The target is a bacterial RlpA-like double-psi beta-barrel domain-containing protein: MTKSTLVLATAALFLGASATQSQAQSRSGRAAYNLPSRHMTTAARYEPIGSILKVTNPHTGKTITVRVDGRGPYNGNRILDLSTGSFKALYGSLGRGVGPVKYTVIKRGK

The starting binder is an antibody Fv: VH: EVQLQESGPSLVKPSQTLSLTCSVTGDSDTDGNLSWIRKFPGNKLEYMGYISKNGITDYHPSLKSRISITRDTSKNQYYLQLNSVTTEDTATYYCARGGFEYWGQGTSVTVSS VL: DIVLTQSPATLSVTPGDSVSLSCRASQSVDKNLHWYQQKSHESPRLLIKYASILASGIPSRFSGSGSGTDFTLSINSVETEDFGMYFCQQSNDNLYTFGGGTKLEIK

Co-folded model of the target and the binder:
Amino acid sequence: MTKSTLVLATAALFLGASATQSQAQSRSGRAAYNLPSRHMTTAARYEPIGSILKVTNPHTGKTITVRVDGRGPYNGNRILDLSTGSFKALYGSLGRGVGPVKYTVIKRGK
Amino acid sequence: EVQLQESGPSLVKPSQTLSLTCSVTGDSDTDGNLSWIRKFPGNKLEYMGYISKNGITDYHPSLKSRISITRDTSKNQYYLQLNSVTTEDTATYYCARGGFEYWGQGTSVTVSS
Amino acid sequence: DIVLTQSPATLSVTPGDSVSLSCRASQSVDKNLHWYQQKSHESPRLLIKYASILASGIPSRFSGSGSGTDFTLSINSVETEDFGMYFCQQSNDNLYTFGGGTKLEIK
């Protein structure tokens, strides 16, 4: 009973570890904002609509969770166009207009 | 790299409109807001407002009735209008980009009869 | 309005001294506090962003600390090029405000 149960539990933990490693991929770049919205959303250059991102301001460590609801931007080194609510949460205010960002993909959309 | 330069009149009469231009060169990689800041005699700095890449503006409440920030994207130029000026609007005016990593050289404006 | 109070108003030092400049906010600004240097006839220059992050190209003798309401800019071994005005600025809301400044001058 004991050794067989440990083997099954070990296999389950192994599968969980593999999924965690694949979700640890990250990207760095710059984020701006577009249209006013209080929703925690973003357009994303590299991530499909429906993706969930853990987004960090690398200067403060402030971290937010956003849903991808659009695509772009496609030029320069901007990787996200955040909602104004998300940008405020990440940077404190809107006045800078653009800021450094990194993110990890929590859940990939289709 | 980004370069910003303010231009406009150095002398404006009271009750008239102050109009300044900020010309931006050397930057296609920075999408930050364009802000106007002024420094009064006595080294007091005042944020005046910004315009975003999408044309969204925000203004200091004490200036909101008199200020307009606009842009011409084809010229990469930004404009400040301040209506009904008084001698208390005498200052050096700066434009700045983003989180104020880049500033223009400043333009000195005197409001006097 | 978030008021930023800088002290001292003037700090007279000899090159080689180490100094600290204070900025106190009337309410919490978290880490949304930035420092600028302005020398005579020049534009402001960003030194420190988000309380403690050195801006690009700024010498390592400058450092910043603090969070909430109390912030410090430190200069380790002041050099002759460091004399001038120093301002703090908060970005915790859209109505940005600046401190009144500290003049760093040669003794």

Numbering is sequential along each chain. Binder residues are labelled heavy or light, and unlabelled residues belong to the target. The site centres on the target loop from G92 to V98, flanked by H59, T60 and Y91 on one side and by R30, Y33, N34 and R78 on the other. Heavy N33 hydrogen-bonds to Y33 and the central loop's backbone, heavy Y50 rests against L94 and G95, and heavy D31 forms a salt bridge with R78. Every statement about binding derives from a prediction of the interface, so structures and outcomes alike are computed, not measured.

## Heavy S52W

Heavy S52, in CDR-H2, lies against Y33. With tryptophan in its place, computed binding goes down sharply. The mutant cannot be placed reliably on the target, possibly because an indole has no room beside Y33.

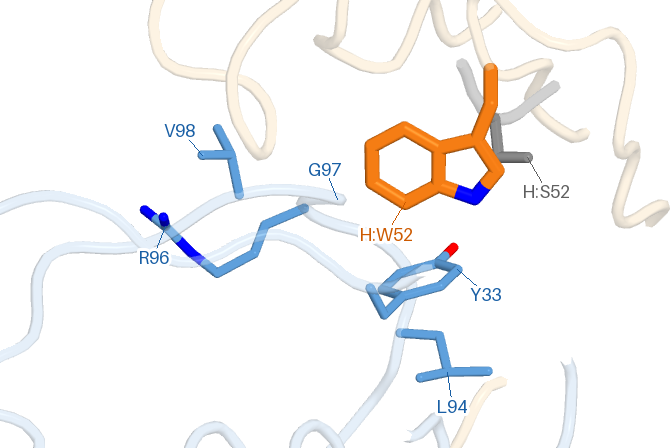
Heavy S52W is overlaid on the earlier pose near Y33 and R96, with the old side chain gray, the new one orange and target residues blue. Throughout, dashed lines are the polar contacts of just the one model drawn; only those that persist from model to model count as bonds in the text.

## Heavy G98W

This replacement puts tryptophan in CDR-H3, where heavy G98 grazes G95 and R96. It is expected to hurt badly, and no convincing complex emerges. The position may need glycine's small size or its backbone freedom.

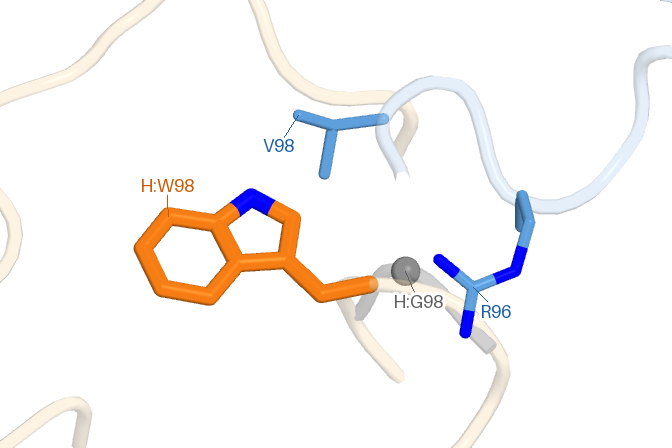
Heavy G98W is overlaid on the earlier pose beside R96 and V98.

## Heavy G99Y and light N32F

Two aromatic rings enter together, replacing heavy G99, which brushes R96, and light N32 of CDR-L1, which brushes Y91 and G92. Computed binding falls steeply. The mutant has no dependable placement; crowding is plausible, but neither replacement can be blamed individually.

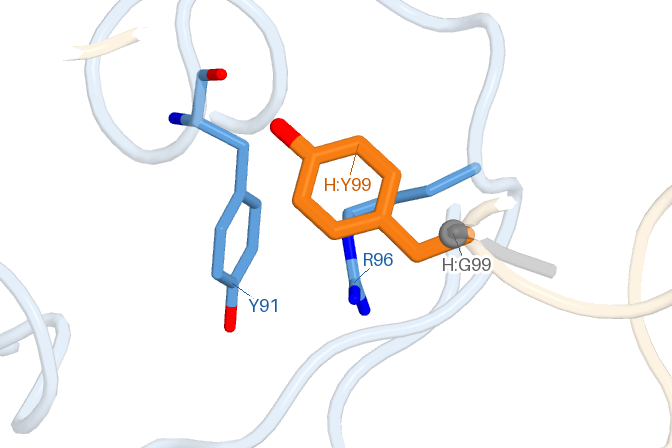
Heavy G99Y is overlaid on the earlier pose near Y91 and R96.

## Light Y50W

Light Y50, in CDR-L2, rests on H59 and T60 and hydrogen-bonds to R96. Tryptophan here is expected to help, and this mutant becomes the incumbent, the design on which further replacements are made. The indole gives up the hydrogen bond but lies against H59, T60, Y91 and R96. Its broader face probably covers these rings and the long arginine side chain more fully.

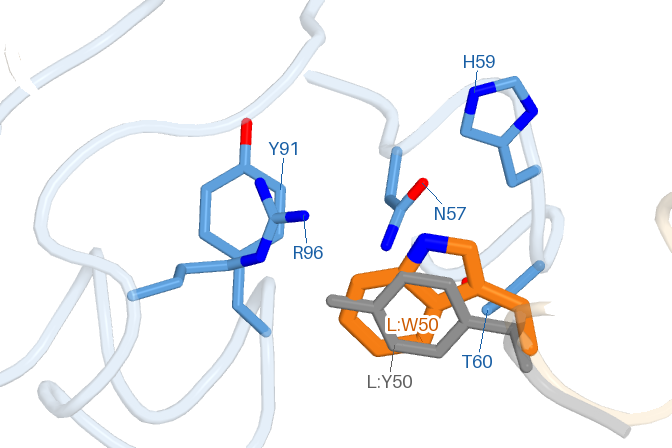
Light Y50W is shown among H59, T60, Y91 and R96.

## Light W50L

Leucine replaces the new tryptophan that spans H59, T60, Y91 and R96. Computed binding drops far below the incumbent's. No reliable complex is predicted, suggesting that a smaller, branched hydrophobe cannot stand in for the flat ring.

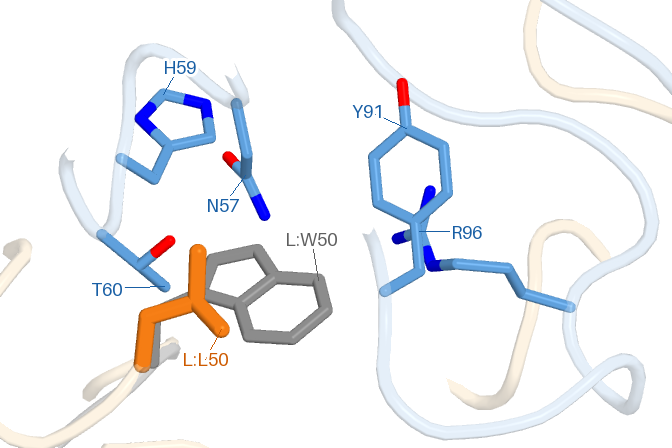
Light W50L is overlaid on the earlier pose near H59, T60, Y91 and R96.

## Light W50S

The same tryptophan, on the same patch, gives way to serine. This is also expected to hurt greatly, and the binding mode is uncertain. A short hydroxyl side chain presumably leaves the patch uncovered. Light W50 stays.

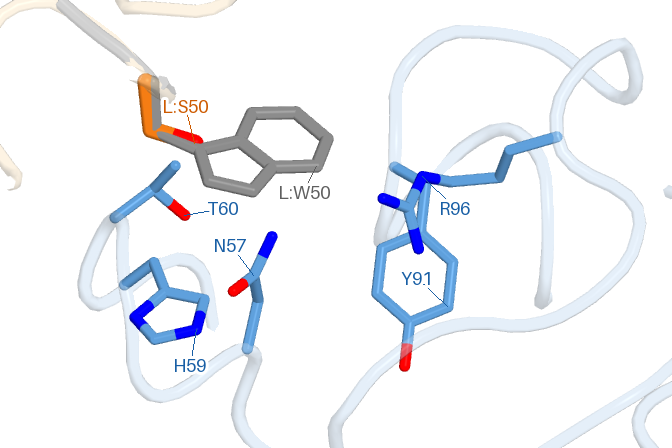
Light W50S is overlaid on the earlier pose beside H59, T60, Y91 and R96.

## Light N94Q and light Y96W

In the incumbent's CDR-L3, light N94 hydrogen-bonds to the L94 backbone, while light Y96 sits over G95 and bonds to the R96 backbone. Computed binding goes up, and both replacements are carried forward.

Light Q94 keeps the backbone bond and also leans on S93 and L94. Light W96 hydrogen-bonds to S93 and covers G95 and R96, while elsewhere light K49 loses contact with H59. The larger side chains probably enclose the central loop better, although their contributions cannot be separated.

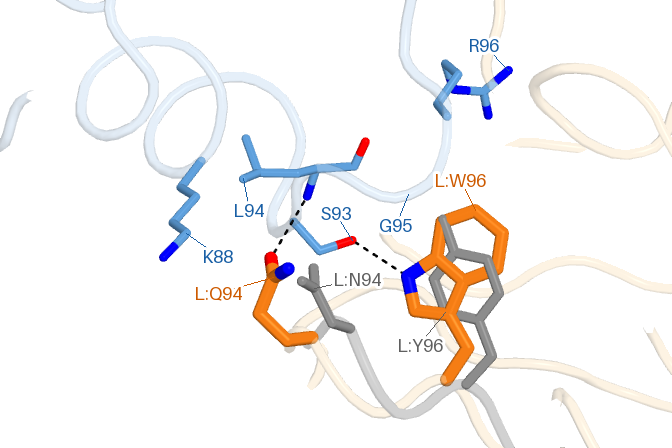
Light Y96W and light N94Q are shown with K88 and the stretch from S93 to R96.

## Heavy S52N and heavy G99D

Asparagine replaces the serine against Y33, and aspartate replaces the glycine at the edge of R96. The result is a large loss of computed binding. The antibody adopts a different pose, with heavy N52 hydrogen-bonding to D69 and heavy D99 to S37 and the R38 backbone. These new bonds apparently do not compensate for leaving the original arrangement.

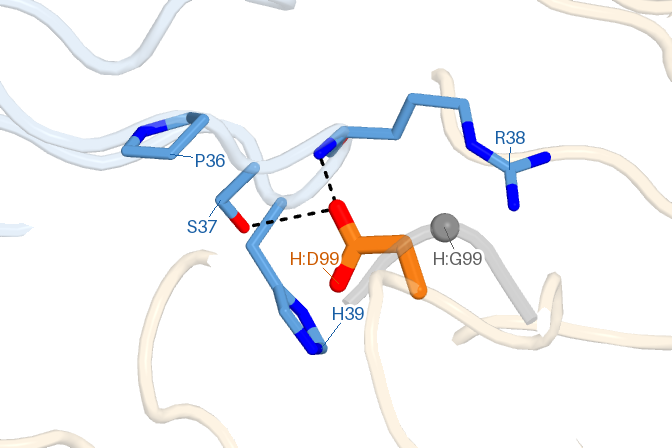
Heavy G99D is shown near S37 and R38, with the old binder overlaid on the new pose.

## Heavy G32Y

Heavy G32, in CDR-H1, makes only glancing contact with R96, G97 and V98. Tyrosine is expected to hurt and is not retained. It hydrogen-bonds to R30 and rests on V98, so the contacts alone do not explain the loss.

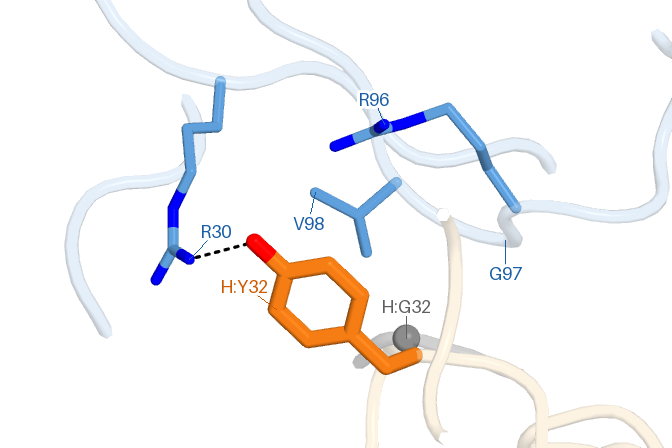
Heavy G32Y is shown with R30, R96, G97 and V98.

## Light W50Y

This mutant returns the tryptophan covering H59, T60, Y91 and R96 to the original tyrosine. Computed binding goes down markedly, and the complex is no longer predicted with confidence. Tyrosine does engage this patch in the starting design, so the altered CDR-L3 may increase reliance on the indole.

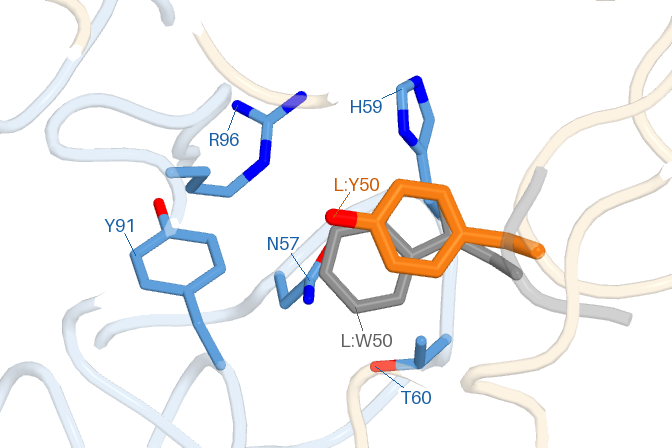
Light W50Y is shown near H59, T60, Y91 and R96.

## Light Q94D

Light Q94 contacts S93 and L94 and bonds to the L94 backbone. Aspartate leaves computed binding about level, and the incumbent keeps glutamine. Light D94 preserves the backbone bond and adds a salt bridge with K88, which may offset the lost packing.

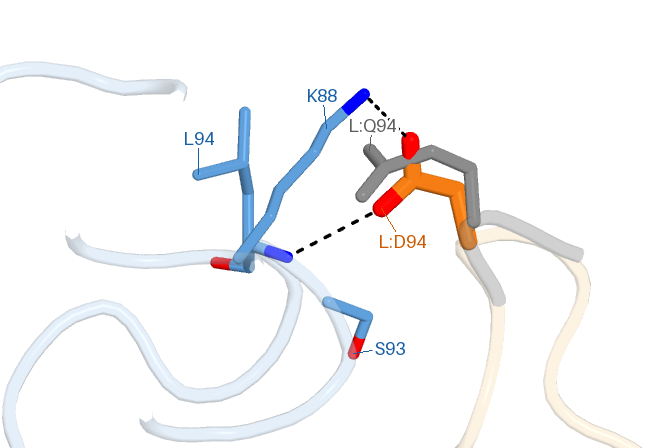
Light Q94D is shown beside K88, S93 and L94.

## Heavy F100L

Heavy F100, in CDR-H3, has no persistent contact with the target. Leucine is expected to help, and it joins the incumbent. It makes no lasting contact either, so the gain has no direct explanation at the interface. An effect on CDR-H3 shape or on heavy–light packing is possible.

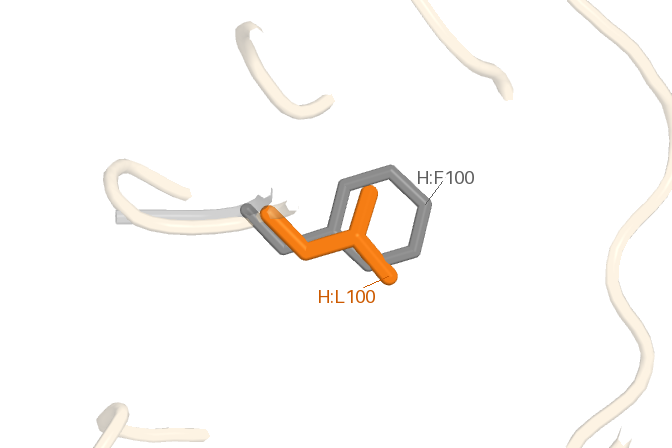
Heavy F100L is shown with no target residue close enough to draw.

## Heavy D58L and light D93S

Two acids are removed: heavy D58, which does not consistently reach the target, and light D93, which skims G92 and S93. Computed binding is essentially unchanged, and neither replacement is kept. Heavy L58 remains unengaged, and light S93 just reaches the target's S93. Elsewhere, heavy D29 gains a salt bridge with R30 and light K49 regains H59, without evident net benefit.

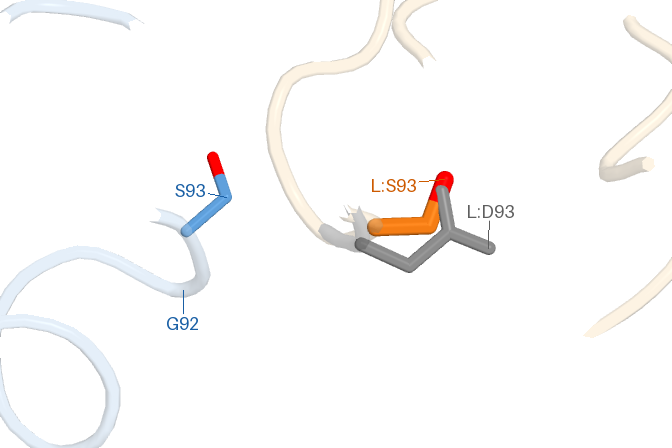
Light D93S is shown next to the target's G92 and S93.

## Heavy D29A and heavy E101W

Heavy D29 hydrogen-bonds through its backbone to R30. Heavy E101, initially salt-bridged to R96, only grazes it in the incumbent. Together these replacements are expected to hurt severely.

Heavy A29 loses the R30 contact, while heavy W101 settles against R96. Heavy D31 gains a salt bridge with R30, and the backbones of heavy G98 and heavy G99 bond to R96. The added contacts do not account for the decline; removing negative charge near two arginines may, but neither replacement is tested alone.

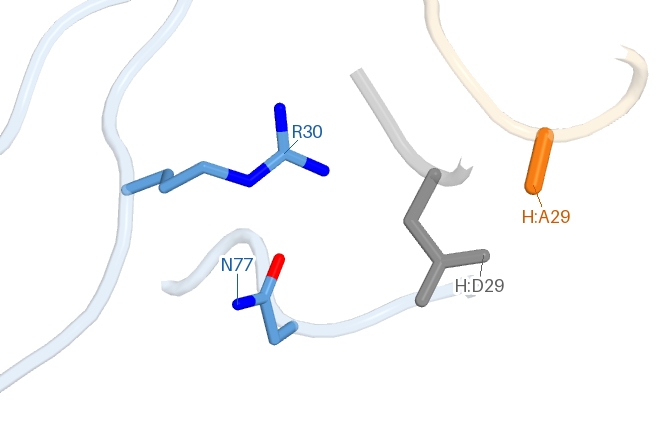
Heavy D29A is shown with R30 and N77.

## Heavy G32Y and heavy G99D

Two earlier replacements are combined at glycines that lightly touch the central loop, heavy G32 along R96 to V98 and heavy G99 at R96. Computed binding holds roughly steady, and the incumbent stands.

Heavy Y32 rests on V98, and heavy D99 scarcely meets R96. Heavy D29 trades its backbone bond to R30 for a salt bridge, heavy K53 bonds to the Y33 backbone, and light Q94 reaches K88. The tyrosine's earlier cost may be offset by heavy D99 or by the intervening heavy F100L. Tolerance of the aspartate also casts suspicion on heavy S52N for the earlier change of pose, though the backgrounds differ.

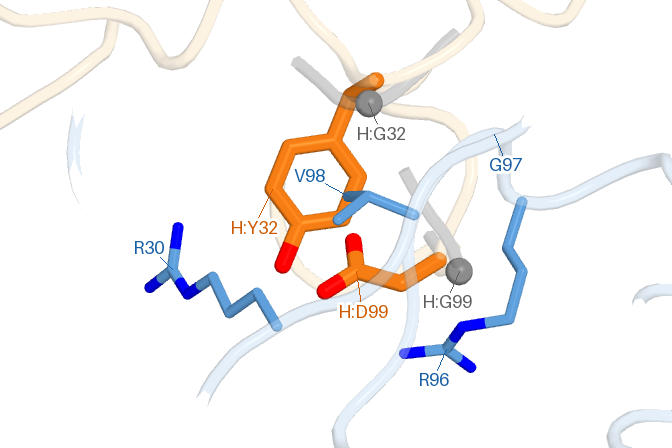
Heavy G32Y and heavy G99D are shown with R30, R96, G97 and V98.

## Final design

The best design carries light Y50W, light N94Q, light Y96W and heavy F100L. Its interface is confidently predicted, and its computed binding is far above that of the starting design.

Final sequence: VH: EVQLQESGPSLVKPSQTLSLTCSVTGDSDTDGNLSWIRKFPGNKLEYMGYISKNGITDYHPSLKSRISITRDTSKNQYYLQLNSVTTEDTATYYCARGGLEYWGQGTSVTVSS VL: DIVLTQSPATLSVTPGDSVSLSCRASQSVDKNLHWYQQKSHESPRLLIKWASILASGIPSRFSGSGSGTDFTLSINSVETEDFGMYFCQQSNDQLWTFGGGTKLEIK

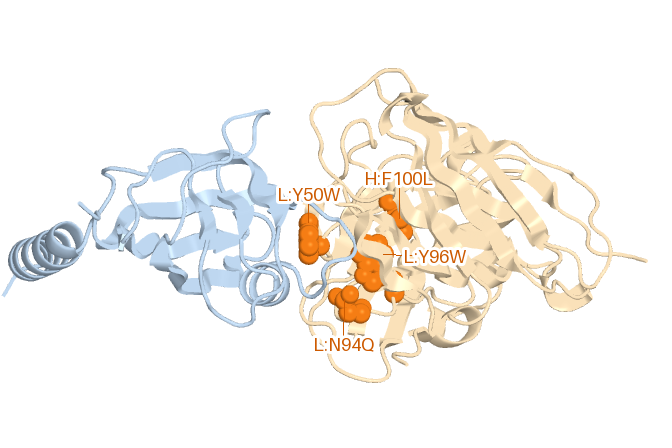
The whole final complex shows the target in pale blue, the binder in pale orange and the side chains that differ from the start as orange spheres.

The predictions favor broad aromatic faces from the light chain: light W50 across H59, T60, Y91 and R96, and light W96, introduced with light Q94, over G95 and R96. Light position 94 suits a polar side chain that bonds to the L94 backbone, with glutamine and aspartate about equivalent. Heavy position 100 favors leucine over phenylalanine, apparently indirectly. Heavy D31, heavy N33, heavy Y50 and heavy N54 maintain the salt bridge to R78, the hold on the central loop and the bond to N34, though none is varied.

The predictions disfavor leucine, serine or tyrosine at light position 50, and tryptophan in place of heavy S52 or heavy G98. Heavy G99Y with light N32F, heavy S52N with heavy G99D, and heavy D29A with heavy E101W are likewise pairs to avoid. Overall, they favor enlarging the light-chain rings already seated on the target over adding rings at small heavy-chain positions.